# Reshaping an antibody around an aspartate of an archaeal DNA-binding protein

A helical aspartate stood out on the target, a DNA-binding protein from Thermosphaera aggregans: three consecutive residues of the starting antibody Fv reached it with backbone hydrogen bonds. All structures and binding changes here came from computation, and none was measured.

Target: MEKDIEKLKKEIISLIDESTLPVIKEAFYSNPDVEAVMEKLYEQWESNNHAGIPLDYATYEELLLLHKVAKKVVNSPHEELSRSRMRRAMGLPEKTEEKKSGWKRLFKKA

Starting Fv: VH: EVQLVESGGSVVQPGRALRLSCAASGITFDEFFKYWVRQAPGKGLEWLGVIMSLADIAYYADSVKGRFTISRDNSKNTLYLQMNSLRIEDTAVYYCAKSIGNSFRRGYYLDVWGQGTTVTVSS VL: QSVLTQPRSVSGSPGQSVTISCTGTSSDIRKRNLHSWYQQHPGKAPKFMIYDVSKRHSGVPDRFSGSKSGNTASLIISGLQAEDEADYYCSSRERILTLVFGGGTQLTVL

Folding the sequences together gives this model.
């Protein structure tokens, strides 16, 4: 539903972009599924001449994922960040070849 | 020891469906991006699709989009490939594989592969 | 048809060096350093060898190395041994969340 899509986008922005707690943003953007989806949305937003915001390019299922992670992170930000850091530490070393993208500011609230 | 074991390959007629399984041991599957790749007899490797690390969202090659569905059951540490409307050209060894790391950049590197399961589509 | 082009076959004698090329034509493949290499012996599953263009996976002998120049990645095998006789596949990101394999190169050790 179009109404459900707009509601999800507003809630994600409210929970993450409008949060004053850095740990919430860090925990959200360090989630590997969020990282994958946001990079896809950023590339789509750029290829459309930055029309709208990156969330406008998400499918309904991608919005459900982002919203679910946003709610988990808001409810338990330190636990979620610790879980993300533990999982990264058990994988290959996080070296400088993993470049941060600018998409963390794409909710247009800063 | 990390292991992936595919099962469910068989001989089926065109137009039928088949579900493949990939059981993981020695690792928790929800930490990685998970893949299906196939190899037709005498041919090279063909990427079929990927499912997200934690979410039930999958992306597919154009050749199988709409016919194949990737899913998983984290409680069984198992990945699935549902293949519908099978064609003779779907005859192949089917491999599951996992990404080497849990960051998105490392999601393109497949460090552990199963032994494969053979699907033959024949009249 | 693969967007990553590899020679169909290469050969070398024990102790020599061989190079297997992998040339991509898409903008994403050319611009990004996401190349990886897999070795496949007959009847066996592919084995992960090289990632991030040039990094060796754990347990891969030092005689295997990788590089990239322009739109061509290379797998270099020095000190060629009989057990290196196998098929070799390069892989890279074709588009966000999509992966492509080269057509494969059959290495014969004479």
């Amino acid at each position: 539903m179009e109404k459900d899509i707009e509601k999800l986008k507003k809630e994600i922005i409210s929970l993450i972009d409008e949060s004053t707690l850095p740990v919430i943003k860090e925990a959200f953007y360090s989630n590997p599924d969020v990282e994958a989806v946001m990079e896809k949305l950023y590339e789509q937003w750029e290829s459309n001449n930055h029309a709208g915001i990156p969330l406008d390019y998400a499918t309904y299922e991608e919005l459900l994922l982002l919203h679910k992670v946003a709610k988990k992170v808001v409810n338990s930000p330190h636990e979620e960040l610790s879980r993300s850091r533990m999982r990264r530490a058990m994988g290959l070393p996080e070296k400088t070849e993993e470049k941060k993208s600018g998409w963390k500011r794409l909710f247009k609230k800063a | 020891e990390v292991q992936l074991v595919e099962s469910g390959g068989s001989v089926v007629q065109p137009g039928r469906a088949l579900r493949l399984s990939c059981a993981a041991s020695g690792i928790t599957f929800d930490e990685f991006f998970k893949y299906w790749v196939r190899q037709a007899p005498g041919k090279g490797l063909e990427w079929l699709g990927v499912i997200m690390s934690l979410a039930d969202i999958a992306y597919y090659a154009d050749s199988v989009k709409g016919r194949f569905t990737i899913s998983r059951d984290n409680s069984k540490n198992t990945l699935y490939l549902q293949m519908n409307s099978l064609r003779i050209e779907d005859t192949a060894v089917y491999y599951c594989a996992k990404s080497i790391g849990n960051s998105f950049r490392r999601g393109y590197y497949l460090d552990v592969w199963g032994q494969g399961t053979t699907v033959t589509v024949s009249s | 048809q693969s967007v990553l082009t590899q020679p169909r076959s290469v050969s070398g004698s024990p102790g020599q060096s061989v190079t297997i090329s992998c040339t991509g034509t898409s903008s994403d493949i050319r611009k990004r350093n996401l190349h990886s290499w897999y070795q496949q012996h007959p009847g066996k599953a592919p084995k992960f060898m090289i990632y991030d263009v040039s990094k060796r996976h754990s347990g891969v002998p030092d005689r295997f190395s990788g590089s990239k120049s322009g739109n061509t990645a290379s797998l270099i095998i020095s000190g060629l041994q009989a057990e290196d006789e196998a098929d070799y596949y390069c892989s890279s990101r074709e588009r966000i969340l999509t992966l492509v394999f080269g057509g494969g190169t059959q290495l014969t050790v004479l």

That aspartate was Asp33, with numbering sequential along each chain. Each variant was compared with the template, the best design up to that point.

## 1. Heavy-chain D30I/E31Q/F33M

As a result of D30I/E31Q/F33M, much predicted affinity was lost. Heavy-chain Phe33 had rested on target Pro32 and Ala36, while both acidic residues grazed target Arg87. Losing the ring or the charges may have mattered, but no reliable pose emerged.

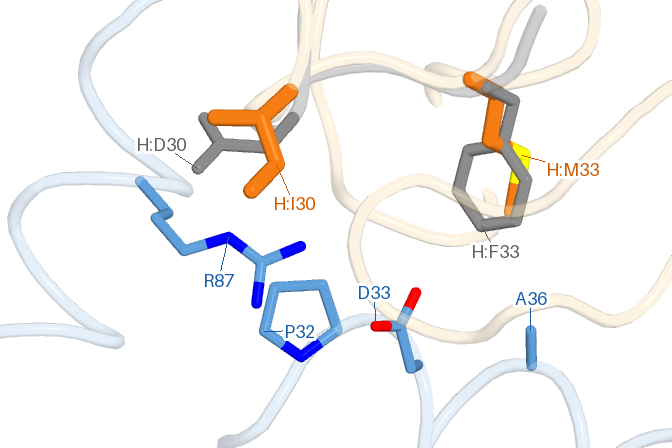
Heavy-chain F33M and D30I with target Pro32, Ala36 and Arg87; old side chains are gray, new ones orange and target residues blue. Each close-up shows one of several predicted models, with close polar atoms joined by dashes; only those that persist from model to model count as bonds in the text.

## 2. Heavy-chain M52L/I57T/S103G

With M52L/I57T/S103G in place, the model appeared to underperform the template badly. Heavy-chain Met52 had contacted target Asp33 and Ala36, Ile57 had covered Glu61, Glu62 and Leu65, and Ser103 was peripheral. Threonine offers Leu65 less nonpolar surface, though the uncertain pose left this explanation untested.

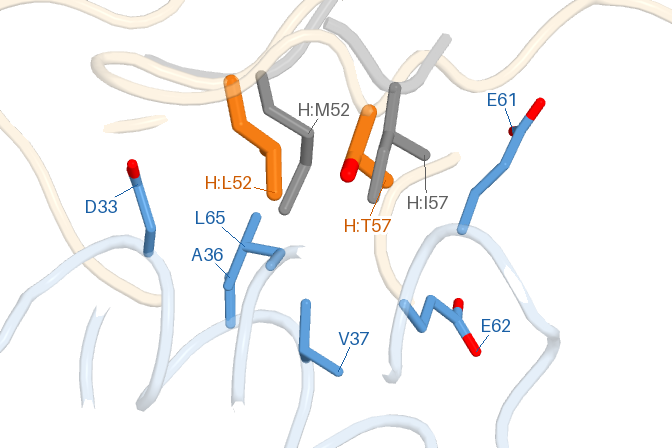
Heavy-chain I57T and M52L with target Asp33, Ala36, Glu62 and Leu65.

## 3. Heavy-chain S53H/R105H

S53H/R105H presumably made the binder far inferior in predicted binding. Heavy-chain Ser53 had supplied a backbone bond to target Asp33, and Arg105 had lain against Glu98. The histidines could not be placed with confidence, so the cause remained open.

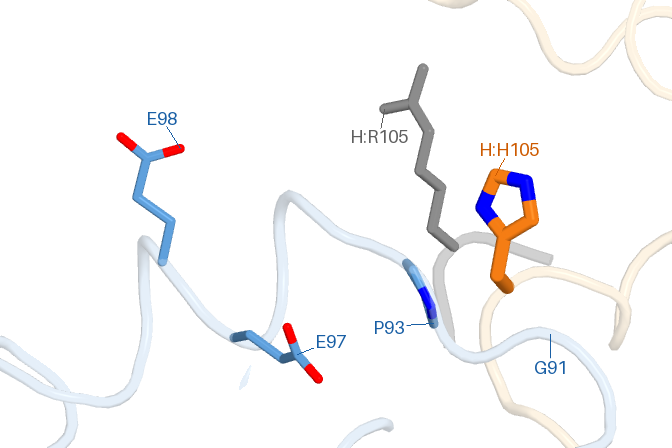
Heavy-chain R105H with target Pro93, Glu97 and Glu98.

## 4. Heavy-chain D30G/M52E/R105L

When D30G/M52E/R105L was introduced, predicted binding was greatly weakened. No dependable pose resulted. Heavy-chain Asp30 had only brushed target Arg87, but Glu52 would bring negative charge toward Asp33, and Leu105 removed positive charge near Glu98. Both seem poor electrostatic matches.

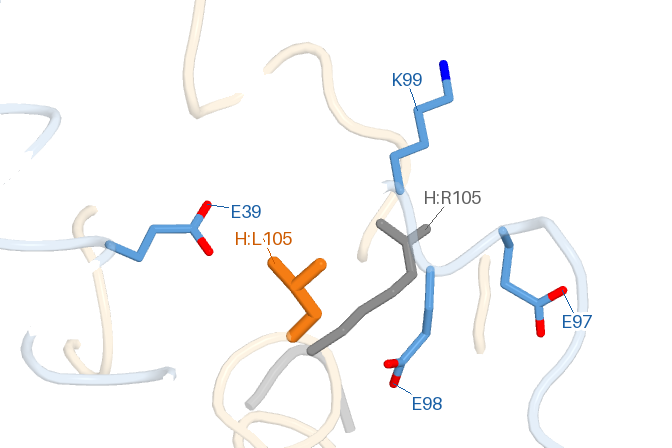
Heavy-chain R105L, laid onto the template's pose, with target Glu97, Glu98 and Lys99.

## 5. Heavy-chain F33L/Y59Q/S103Y

The effect of F33L/Y59Q/S103Y on modelled binding was strongly detrimental. Heavy-chain Tyr59 had lain against target Lys40 and hydrogen-bonded to Glu62, a double role that glutamine may struggle to fill. The Phe33 ring also went and position 103 grew, with no trustworthy pose to separate these effects.

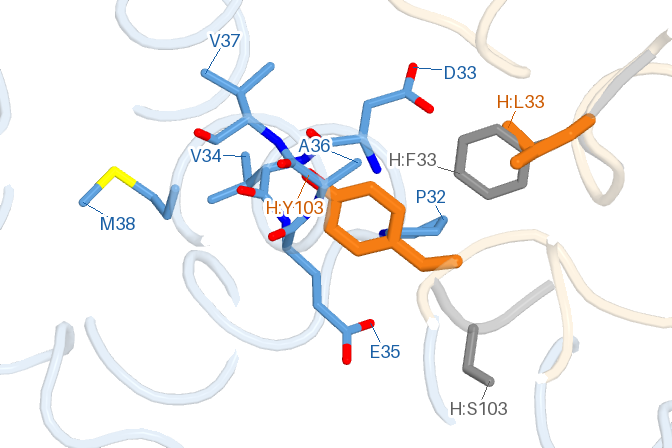
Heavy-chain S103Y and F33L, laid onto the template's pose, with target Pro32, Glu35 and Ala36.

## 6. Heavy-chain S103L and light-chain R32I/L97F

Once S103L and R32I/L97F were introduced, the binder was predicted to bind far more loosely. Isoleucine could not keep light-chain Arg32's salt bridge to target Glu43, and phenylalanine added bulk where light-chain Leu97 had met Lys40. The new contacts were unresolved.

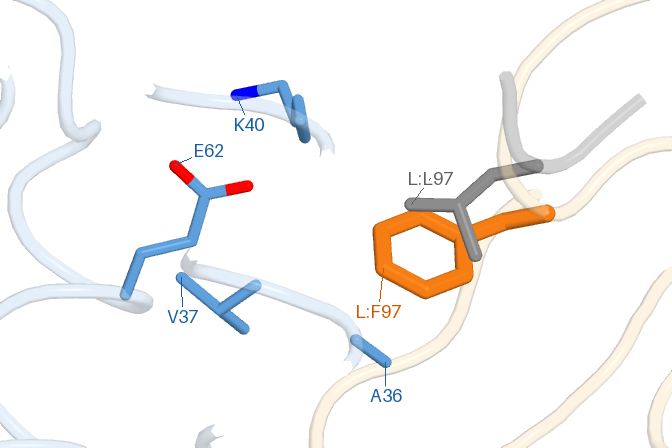
Light-chain L97F with target Ala36, Val37 and Lys40.

## 7. Heavy-chain F104M and light-chain D52F

As a result of F104M and D52F, predicted affinity fell sharply. Heavy-chain Phe104 had spanned target Glu35, Ala36 and Glu39, with a backbone bond to Glu35. Light-chain Asp52 had no stable target contact. Lacking a credible pose, the variant implicated neither substitution individually.

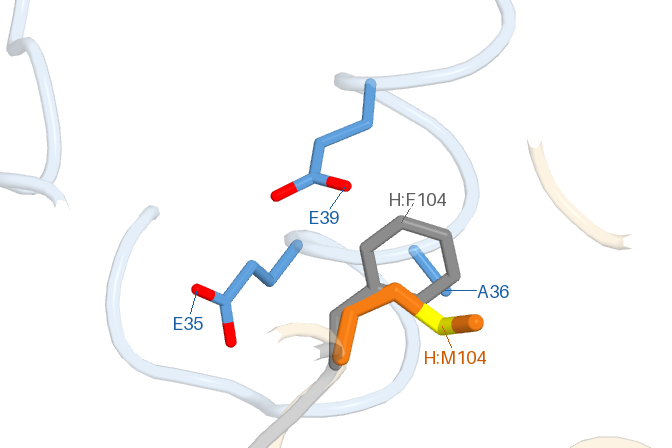
Heavy-chain F104M with target Glu35, Ala36 and Glu39.

## 8. Heavy-chain L54F/N102D/R105W

With L54F/N102D/R105W in place, modelled binding fell well short of the template's. Heavy-chain Leu54 had backbone-bonded to target Asp33, Asn102 had bonded to the Arg87 backbone, and Arg105 had met Glu98. Two large rings and a more negative CDR-H3 may have fitted poorly, but the pose was undetermined. The starting design remained the template.

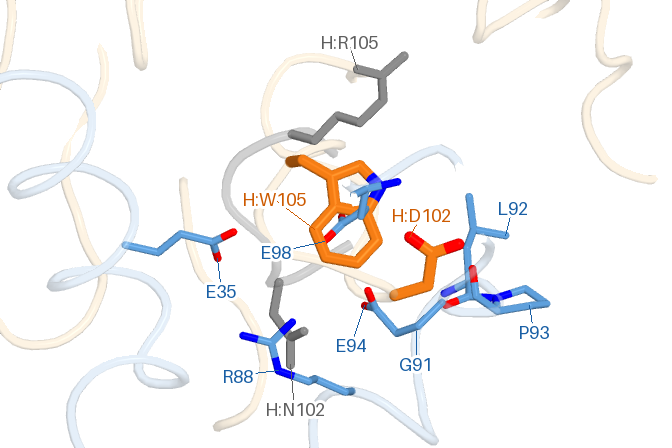
Heavy-chain R105W and N102D, laid onto the template's pose, with target Glu35, Arg88 and Glu98.

## 9. Heavy-chain E31D and light-chain I96T

E31D and I96T presumably made the binder superior in predicted binding. Heavy-chain Asp31 formed a salt bridge with target Arg87, which the longer glutamate had only grazed. Light-chain Thr96 kept isoleucine's packing on Glu39 and Lys40, and bonded to Glu43 through both backbone and hydroxyl.

Target Ala36 also traded its contact with heavy-chain Met52 for one with light-chain Leu97. Either new polar pairing could explain the gain, and both substitutions entered the template.

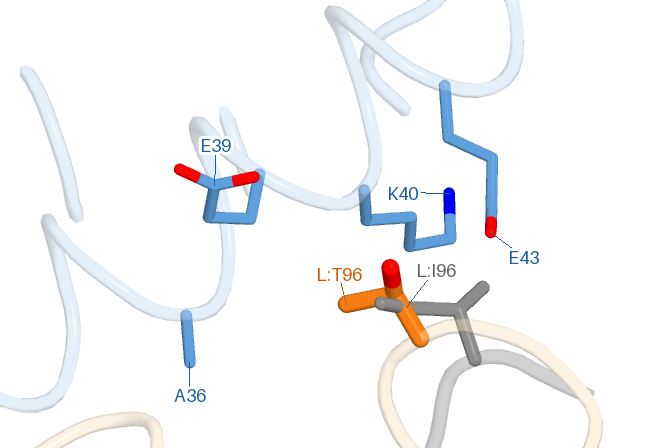
Light-chain I96T with target Glu39, Lys40 and Glu43.

## 10. Heavy-chain F33L/S103Y and light-chain L97M

When F33L/S103Y and L97M were introduced, predicted binding was severely weakened. Heavy-chain Leu33 only skimmed target Pro32 and Asp33, while Tyr103 exchanged serine's hydrogen bond to Glu94 for packing on Ser30 and Arg88. Light-chain Met97 kept Ala36 but lost Lys40.

The pose shifted, and heavy-chain Leu54 lost its packing on Pro32, Asp33 and Arg87. New contacts elsewhere apparently did not compensate.

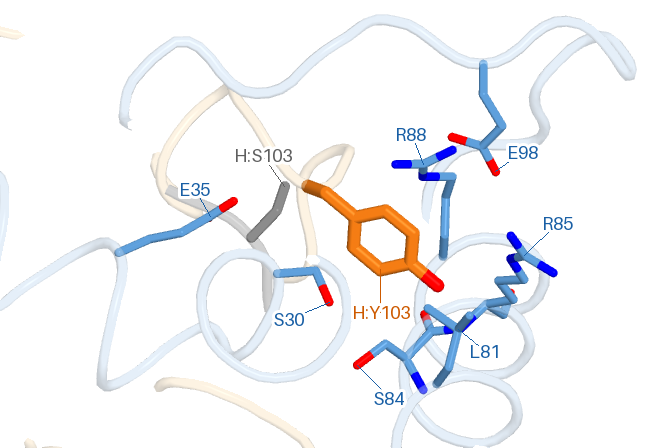
Heavy-chain S103Y, with the template laid onto the new pose, beside target Ser30, Glu35 and Arg88.

## 11. Heavy-chain N102V and light-chain D28Y/Y51H

The effect of N102V and D28Y/Y51H on computed binding was detrimental. Light-chain Tyr28 replaced an acid near target Glu43 with a packing contact, but His51 lost tyrosine's hold on Leu92. Heavy-chain Val102 scarcely reached Pro32 and Arg87, where asparagine had packed. Although heavy-chain Ser53 gained a bond to Arg87, the Asp31 salt bridge disappeared, and the losses probably outweighed the relief of repulsion.

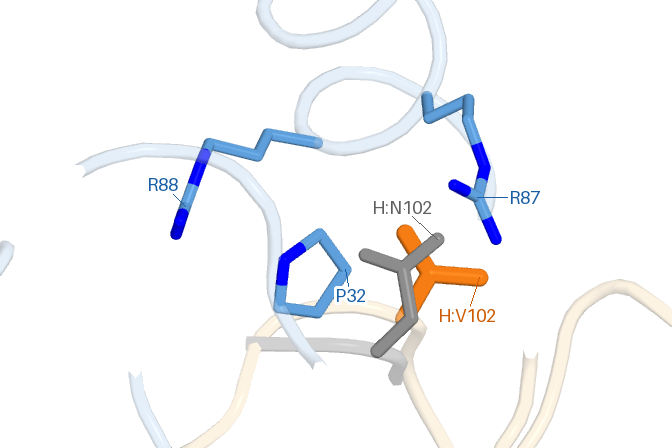
Heavy-chain N102V with target Pro32, Arg87 and Arg88.

## 12. Heavy-chain A55S/I57L

Once A55S/I57L was introduced, the binder was expected to bind more tightly. Heavy-chain Ser55 kept alanine's backbone bond to target Asp33 and its contact with Leu65, and added a hydroxyl bond to Asp33. Leu57 stayed on Leu65 while moving from Glu61 to Glu62.

A small hydrogen-bond donor plausibly suited the aspartate, though the leucine may have contributed too. This variant became the template.

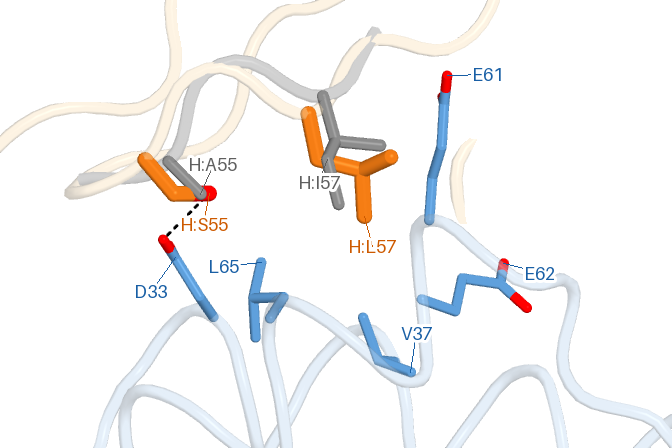
Heavy-chain I57L and A55S with target Asp33, Glu61, Glu62 and Leu65.

## 13. Heavy-chain F32Y/F104V

As a result of F32Y/F104V, predicted affinity was neither clearly gained nor lost. Heavy-chain Tyr32 gave up phenylalanine's contact with target Met90. Val104 retained Glu35 and Glu39 but lost Ala36 and the backbone bond. These losses did not explain the even outcome, which suggested that the ring at 104 was dispensable here. The template was kept.

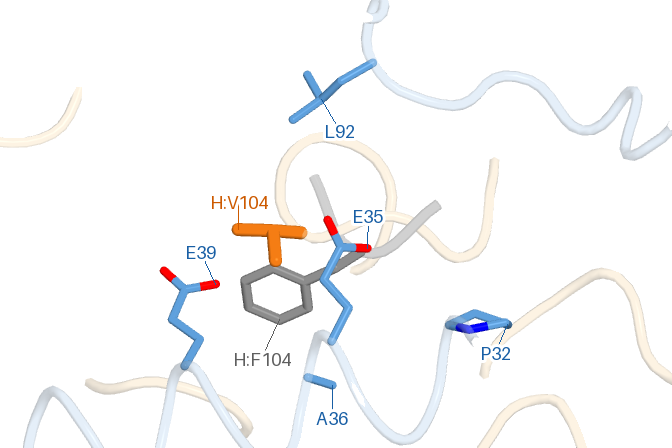
Heavy-chain F104V with target Glu35, Ala36 and Glu39.

## 14. Heavy-chain S53R/S55A/R106G

With S53R/S55A/R106G in place, the model appeared to trail the template by a wide margin. Heavy-chain Arg53 gained a salt bridge to target Asp33 but approached the like-charged Arg87. Ala55 lost both of serine's bonds to Asp33, and Gly106 lost arginine's contacts with Leu92 and the Pro93 backbone. One new ion pair apparently could not offset all this.

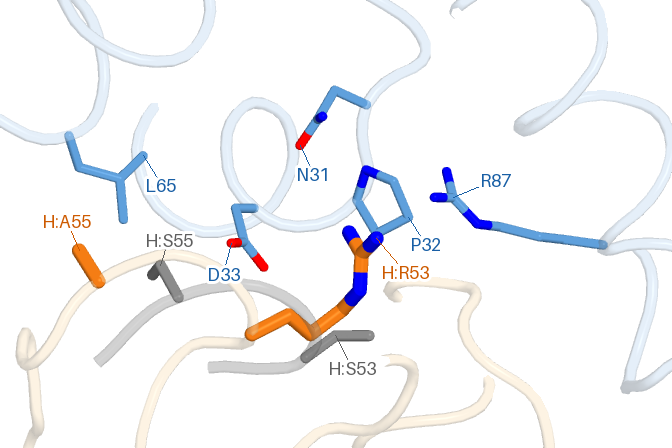
Heavy-chain S53R and S55A with target Asp33, Leu65 and Arg87.

## 15. Heavy-chain N102G/R106Y and light-chain R95K

N102G/R106Y and R95K presumably left the binder ahead of the template in predicted binding. Heavy-chain Tyr106 gave up the bond to target Pro93 but packed on Leu92 and Thr96. Gly102 only brushed Arg87, where asparagine had packed, and light-chain Lys95 stayed marginal to Glu43.

A ring against the target loop, or a more flexible CDR-H3, may have helped, but the contacts alone did not settle it. All three substitutions were retained.

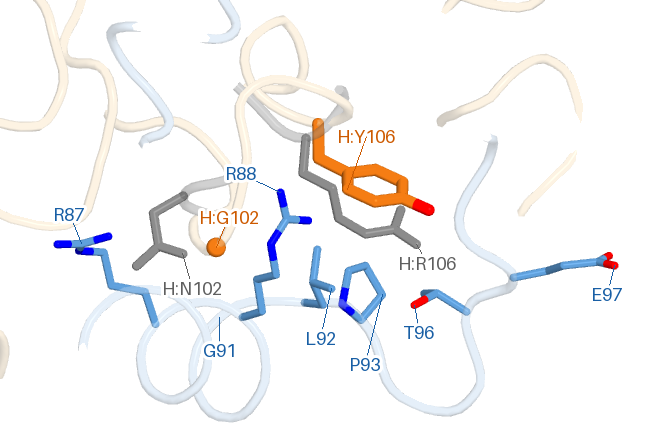
Heavy-chain R106Y and N102G with target Arg87, Leu92, Pro93 and Thr96.

## What the predictions favor

The best design combined heavy-chain E31D/A55S/I57L/N102G/R106Y with light-chain R95K/I96T. It had a confidently modelled interface and was predicted to bind far better than the start.

Final Fv: VH: EVQLVESGGSVVQPGRALRLSCAASGITFDDFFKYWVRQAPGKGLEWLGVIMSLSDLAYYADSVKGRFTISRDNSKNTLYLQMNSLRIEDTAVYYCAKSIGGSFRYGYYLDVWGQGTTVTVSS VL: QSVLTQPRSVSGSPGQSVTISCTGTSSDIRKRNLHSWYQQHPGKAPKFMIYDVSKRHSGVPDRFSGSKSGNTASLIISGLQAEDEADYYCSSREKTLTLVFGGGTQLTVL

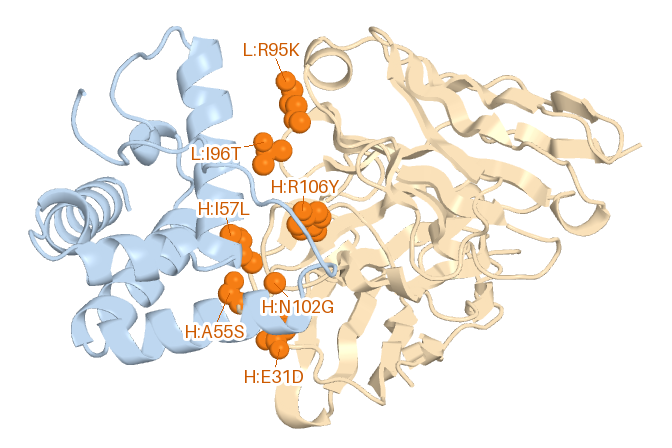
The final complex, with the target pale blue, the binder pale orange and side chains that differ from the start as orange spheres.

Because substitutions always came in groups, these preferences are inferences. The predictions favored surrounding target Asp33 with the backbone of heavy-chain 53 to 55 and a serine hydroxyl at 55, and pairing target Arg87 with a short acid at heavy-chain 31. Around target Glu39 and Glu43, they favored threonine at light-chain 96 beside the retained Arg93.

Packing came from heavy-chain Phe33 on target Pro32 and Ala36, Leu57 on Leu65, Tyr59 on Lys40 and Tyr106 on Leu92, and from light-chain Leu97 on Ala36 and Lys40. Heavy-chain 102 accepted glycine, and 104 tolerated valine.

Changes to avoid, each seen only in much poorer combinations, were replacing heavy-chain Phe33, Met52, Ser103 or Arg105, enlarging Ser53, stripping the side chain from 106, and replacing light-chain Leu97.